Engineer: Which surface of the target, a putative acetyltransferase from Cyanophyceae, does this minibinder cover?

Target: MTKPQWATLSTEFIAQARQHLHYQAFVAEVAGTIVGSAGGQRFDGLYPWIFSYSDRQYGYIWGIYVEPDYRHRGIATRLTQLTVEHLRGIGCTRVVLNAAPKARPLYQRLGFIDSNLMQLDLNETKLP

Starting binder: MKKDYSNYLIIESPKKGFVFVRLPEGSTAEKTIKELKLGKDIIVYSAYTSKEFVEEFLKELNR

This is the structural model for those sequences.
């Protein structure tokens, strides 16, 4: 599988996200090696457009990753800050992300707080 | 026009704050760092983006 369908779909998503959602990624590099990345875009999925007020312009950060050997150098913090400033610059008033449990302290130090979002796994066999 | 994307290095300078350096076509961040004499072990951040983004983003970083 030298060219799987998911790679083609990801390329098409990113092209549309750049055009319509202001997708932007940032990469961290040391001595010619990519050691981390992060990305962010507008996120219109929390509210229908008719209820999107000036204080509810959401951005979404995803794909924050730093290679294990390069952690604890502030790279993830800087990548997150760069992505947040991009989202601020395009007019977002709030930013959301899904935090891995071990990464929560990093985001909390940057000022992220928990929200009231809940999720249900629809692959479950039935409701109670 | 606003769709002309290139790779840009994002460099924190002690004296200038954040600056962006456009990477020439076919070049690499490592080659550019060497040419700028910045030390090969520094942490460099980059973005594949447009000139318009760079101009607006610098305003946000330096506000």
């Amino acid at each position: 599988m030298t060219k799987p369908q998911w790679a083609t779909l990801s390329t098409e998503f990113i092209a549309q996200a750049r055009q319509h959602l202001h997708y932007q990624a940032f990469v961290a590099e040391v001595a010619g090696t990519i050691v981390g990345s992060a990305g962010g875009q507008r996120f219109d999925g929390l509210y229908p457009w008719i209820f999107s007020y000036s204080d509810r312009q959401y951005g979404y950060i995803w794909g924050i990753y730093v290679e294990p050997d390069y952690r604890h150098r502030g790279i993830a913090t800087r990548l997150t800050q760069l992505t947040v400033e991009h989202l601020r610059g395009i007019g977002c008033t709030r930013v959301v992300l899904n935090a891995a449990p071990k990464a929560r302290p990093l985001y909390q130090r940057l000022g992220f707080i928990d929200s009231n979002l809940m999720q249900l796994d629809l692959n479950e066999t039935k409701l109670p | 026009m606003k769709k002309d994307y290139s790779n840009y290095l994002i460099i924190e300078s002690p004296k200038k704050g954040f600056v962006f350096v456009r990477l020439p076509e076919g070049s690499t961040a490592e080659k550019t760092i060497k040419e700028l004499k910045l030390g090969k072990d520094i942490i460099v951040y980059s973005a594949y983006t447009s000139k318009e983004f760079v101009e607006e983003f610098l305003k946000e970083l330096n506000r």

Analyst: It covers an exposed strand edge and the neighbouring helix. The binder's third strand pairs with that edge through backbone hydrogen bonds, and its second helix lies against target F26, L82, E85 and H86. All structures and binding changes here are computed, not measured.

Engineer: Is K40D, Y45F, L61V an improvement on the start?

Analyst: Yes, a predicted improvement, and it becomes the reference. On the third strand, F45 keeps tyrosine's contacts with target A28, R78, L79 and L82; shedding the hydroxyl may suit that largely nonpolar patch. Loop residue 40 loses its backbone hydrogen bond to target A31, and helix residue 61 withdraws from target L82 and E85. No mutation can be credited alone.

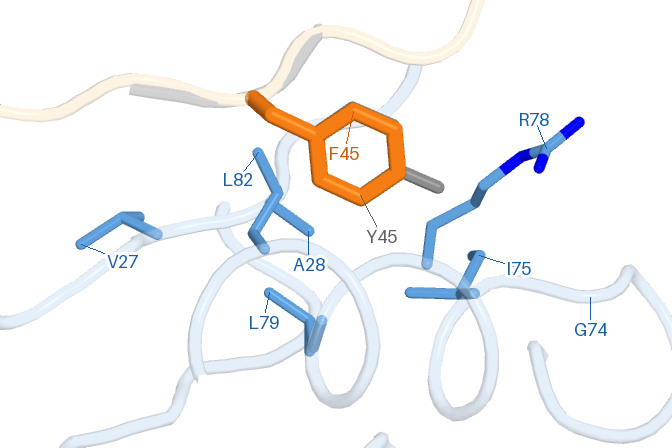
Y45F beside target A28, R78, L79 and L82, with the old side chain gray, the new orange and target residues blue. The close-ups each come from a single predicted structure, whose polar contacts are dashed; the discussion ignores those that don't recur across predictions.

Engineer: Is A47P with F53L likely to make the binder stickier?

Analyst: No, likely far less sticky, with no reliable placement on the target. Both original residues touch target F26. Proline may distort the pairing strand, while leucine shrinks a helix side chain that also meets target L82, E85 and H86.

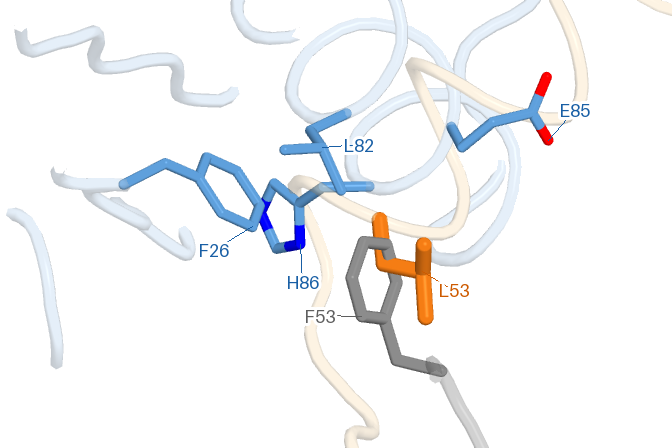
F53L overlaid on the reference pose, near target F26, L82, E85 and H86.

Engineer: Does V44I with E60N bind more tightly or more loosely?

Analyst: More loosely, by prediction. I44 keeps the strand's backbone bond to target E29. Helix residue 60 trades contact with target E85 for packing and a hydrogen bond at target G89. Removing a like-charge pairing sounds helpful, so the contacts leave this loss unexplained.

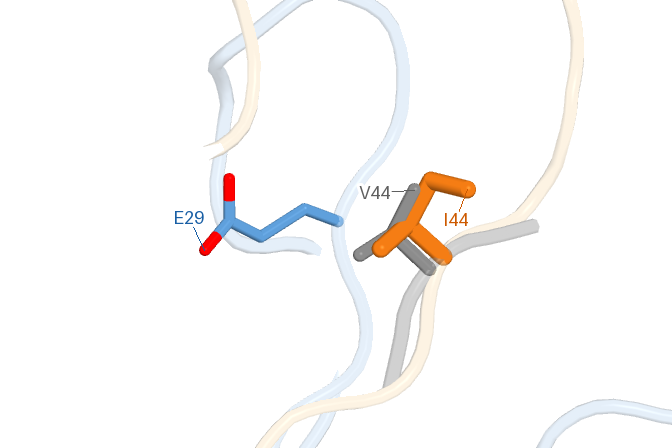
V44I beside target E29.

Engineer: What would you expect from I43L, F45Q, Y48F?

Analyst: Expect much weaker binding, with no dependable pose. All three lie on the pairing strand. Glutamine puts a polar amide where F45 meets target L79 and L82, a plausible cost, though leucine could also disturb I43's fit against target V30 and I75.

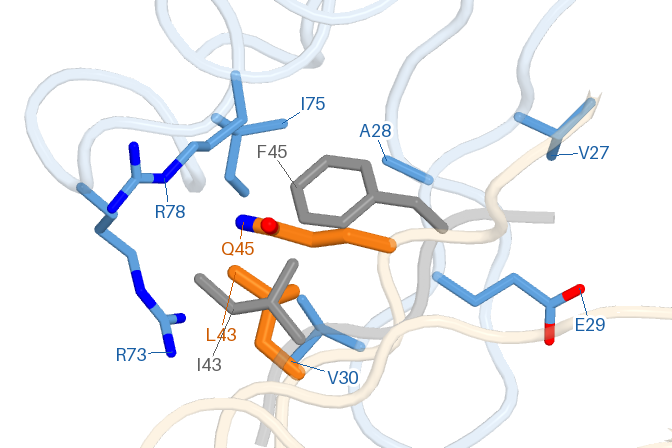
F45Q and I43L overlaid on the reference pose, near target A28, V30, I75 and R78.

Engineer: Is E12A, F45Y, Y48F a gain or a loss?

Analyst: A predicted loss. E12, on the first strand, gives up its salt bridge to target R78, a likely contributor. Y45 keeps the same neighbours but brings back the hydroxyl, and F48 retains the backbone bond to target Q24.

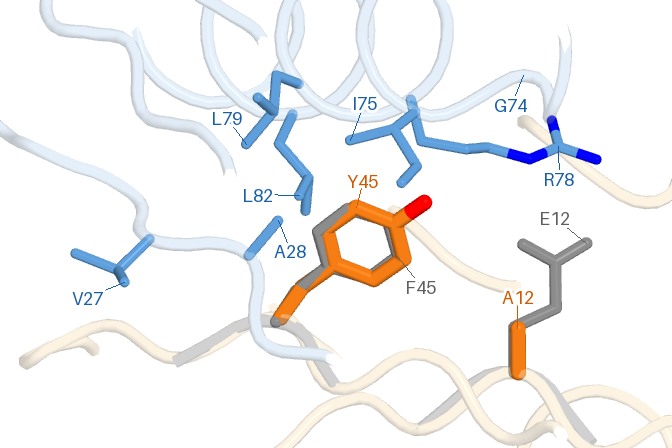
F45Y and E12A near target A28, R78, L79 and L82.

Engineer: Does I43M, F45M, A47I make this a weaker binder?

Analyst: Yes, far weaker in the prediction, and its position is uncertain. Flexible methionines replace a branched side chain and a ring on the pairing strand, and isoleucine may crowd target F26. Being hydrophobic is apparently not enough; shape seems to matter.

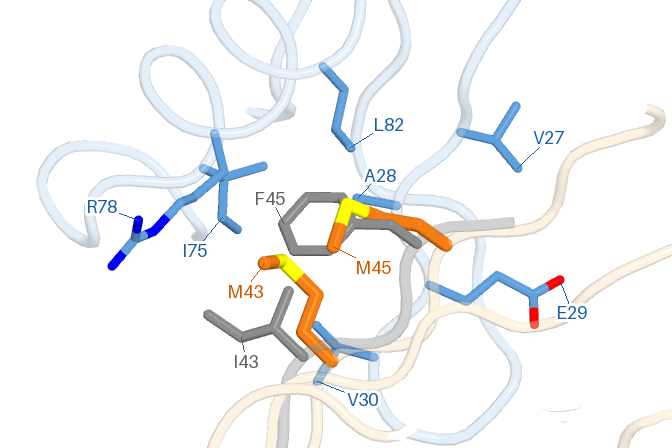
F45M and I43M near target A28, V30, I75, R78 and L82.

Engineer: Does E30K with I42A improve on the reference?

Analyst: Yes, it is predicted to, and both carry forward. K30, in the first helix, now grazes target E29 and G32, so the charge reversal may suit that acidic neighbour. Loop residue 42 only brushes target E29 and V30, before and after. F45 also picks up target I75.

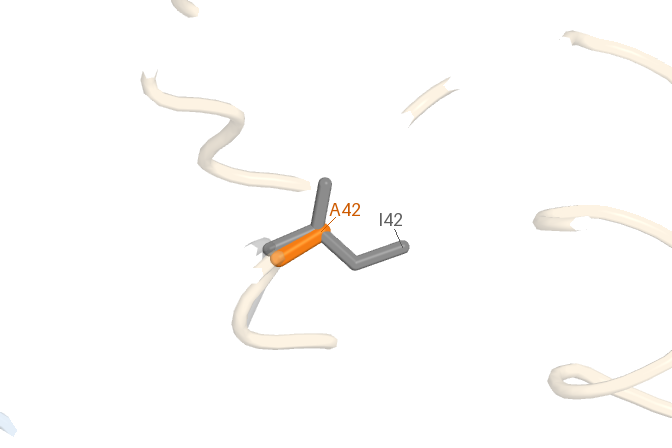
The binder's I42A site.

Engineer: Should K31D with N62R make it stickier?

Analyst: No, likely unchanged, so the reference stays. Neither helix position holds a lasting target contact with either side chain, which may be why the charge changes matter little.

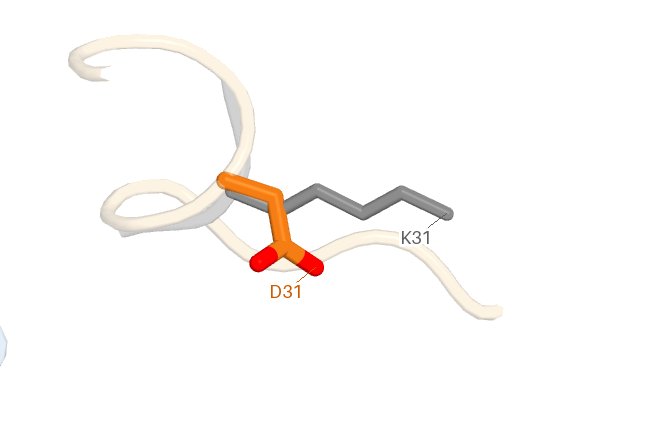
The binder's K31D site.

Engineer: Is binding tighter or looser with D40L, D41E, Y48H?

Analyst: Neither; it is modelled to bind about as well, and is not kept. Loop residues 40 and 41 only skim the target. H48 preserves the hydrogen bond to target Q24, which uses the binder's backbone and so need not depend on tyrosine.

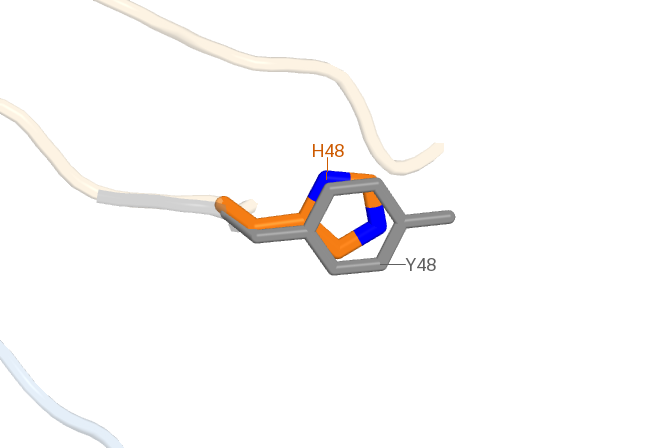
The binder's Y48H site.

Engineer: What should I expect from I10L, A29G, F45D?

Analyst: Expect far weaker binding and no credible pose. Aspartate puts a charge into F45's nonpolar seat by target I75, L79 and L82, probably at a high cost. I10 and A29 make only glancing contact, though glycine could loosen the first helix.

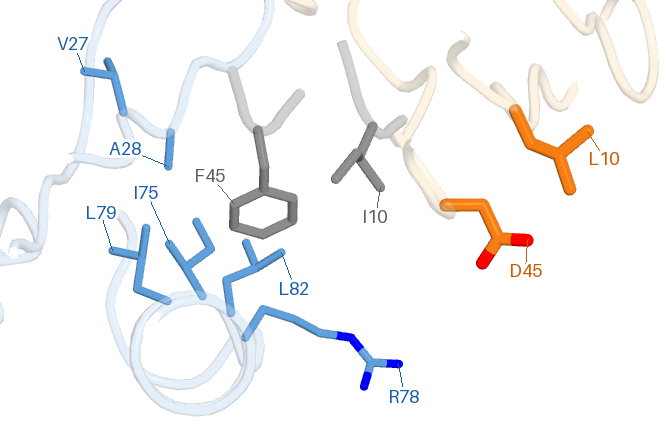
F45D and I10L overlaid on the reference pose, near target I75, R78, L79 and L82.

Engineer: Would you call Y48F with F57I a gain or a loss?

Analyst: Seemingly a loss, as computed. F48 adds contact with target R18, but helix residue 57 no longer reaches target Q81, and binder F53 loses target L82. The smaller isoleucine may leave the two helices less snugly packed.

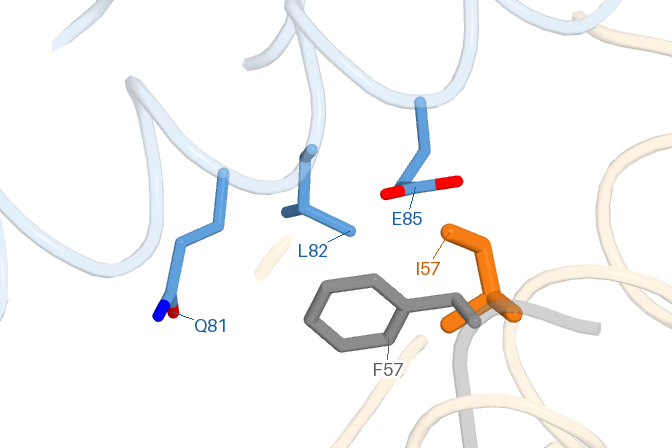
F57I beside target Q81, L82 and E85.

Engineer: Does F18W, P24K, T49V weaken binding?

Analyst: No, it is predicted to strengthen it, making this the reference. On the second strand, W18 offers target R78 a broader ring than phenylalanine, which may favor cation–π packing. V49, on the pairing strand, brushes target F26 as well as Q24; loop residue 24 stays clear. F45 loses target I75, and no mutation's share is isolated.

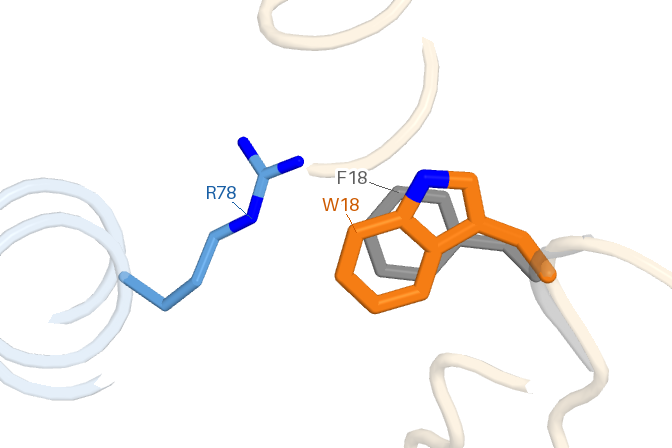
F18W beside target R78.

Engineer: Is F45H, A47R, F53S an improvement?

Analyst: No, a large predicted step backward, without a trustworthy pose. Three nonpolar residues facing target F26 or L82 turn polar or charged, probably stripping away much of the hydrophobic packing.

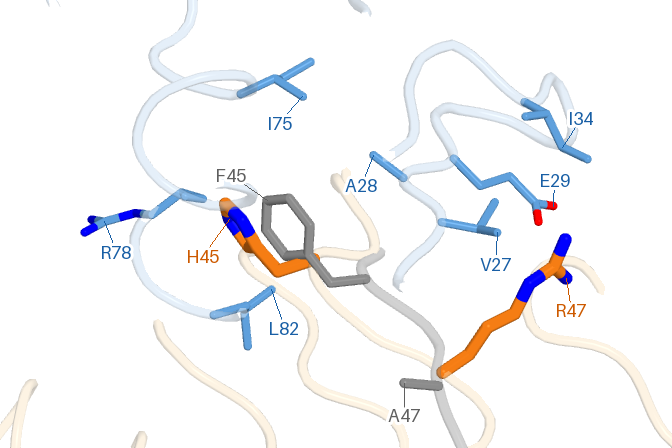
F45H and A47R overlaid on the reference pose, near target V27, A28, R78 and L82.

Engineer: Is A29L, S46H, E60Q likely to be stickier?

Analyst: No, likely less sticky. L29 leans from the first helix onto target E29, H46 adds packing to its strand bond with target V27, and Q60 still meets target E85 without the repulsion. Binder K30 loses target G32, but the contacts do not clearly explain the decline.

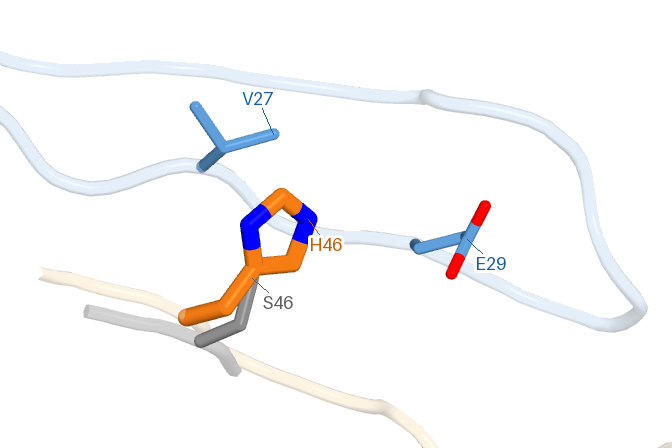
S46H beside target V27 and E29.

Engineer: Does E12A, K30H, A42G bind more tightly or more loosely?

Analyst: Much more loosely, the predictions say. The salt bridge to target R78 disappears again. H30 still touches target G32 but is mostly uncharged, and glycine may slacken the loop while keeping its light contacts. Only the lost bridge stands out, and it may not explain so large a drop.

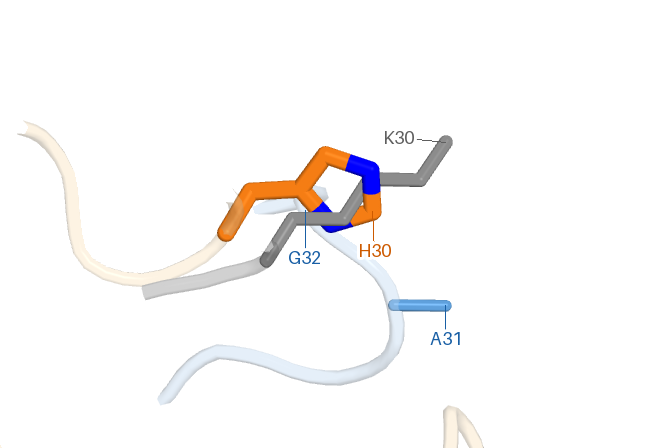
K30H beside target A31 and G32.

Engineer: What would you expect from D41H with F53H?

Analyst: Expect much weaker binding, with the placement in doubt. D41 bonds through its backbone to target R73, and histidine removes its complementary charge. H53 keeps a ring but is more polar, perhaps a poor match for target F26 and L82.

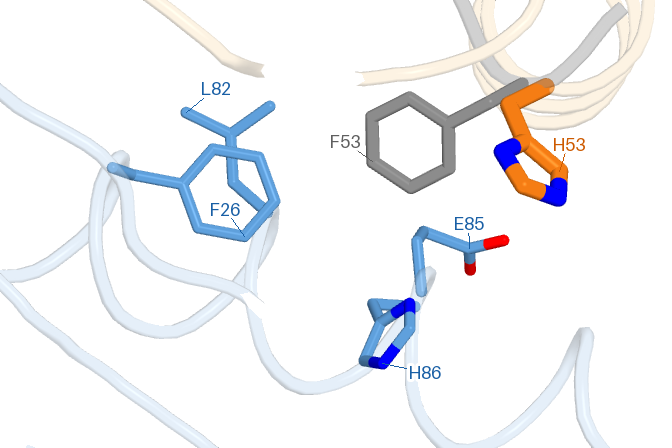
F53H overlaid on the reference pose, near target F26, L82, E85 and H86.

Engineer: Which design comes out best overall?

Analyst: The one combining K40D, Y45F, L61V, E30K, I42A, F18W, P24K and T49V. It has a confidently modelled interface and is predicted to bind far better than the start.

Final binder: MKKDYSNYLIIESPKKGWVFVRLKEGSTAKKTIKELKLGDDAIVFSAYVSKEFVEEFLKEVNR

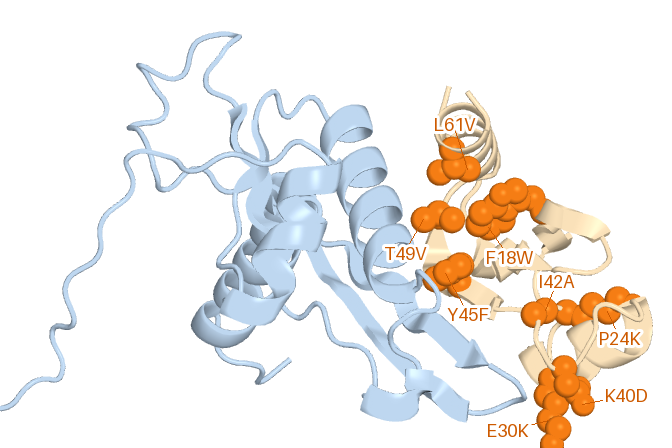
The final complex, with the target pale blue, the binder pale orange and side chains that differ from the start as orange spheres.

Engineer: So what does this target want from a binder?

Analyst: The predictions favor an intact pairing strand, with binder positions 44, 46 and 48 bonding through the backbone to target E29, V27 and Q24. Between those bonds they favor shaped nonpolar side chains: I43 against target V30 and I75, F45 against L79 and L82, and a small A47 against F26. Aromatic F53 and F57 cover the target helix, acidic E12 and aromatic W18 engage target R78, and basic K30 sits near target E29.

Since mutations come in groups, individual preferences remain inferences. The predictions argue against polar or charged residues at binder positions 45 and 53, bulk or proline at 47, a smaller side chain at 57, and losing the E12 salt bridge.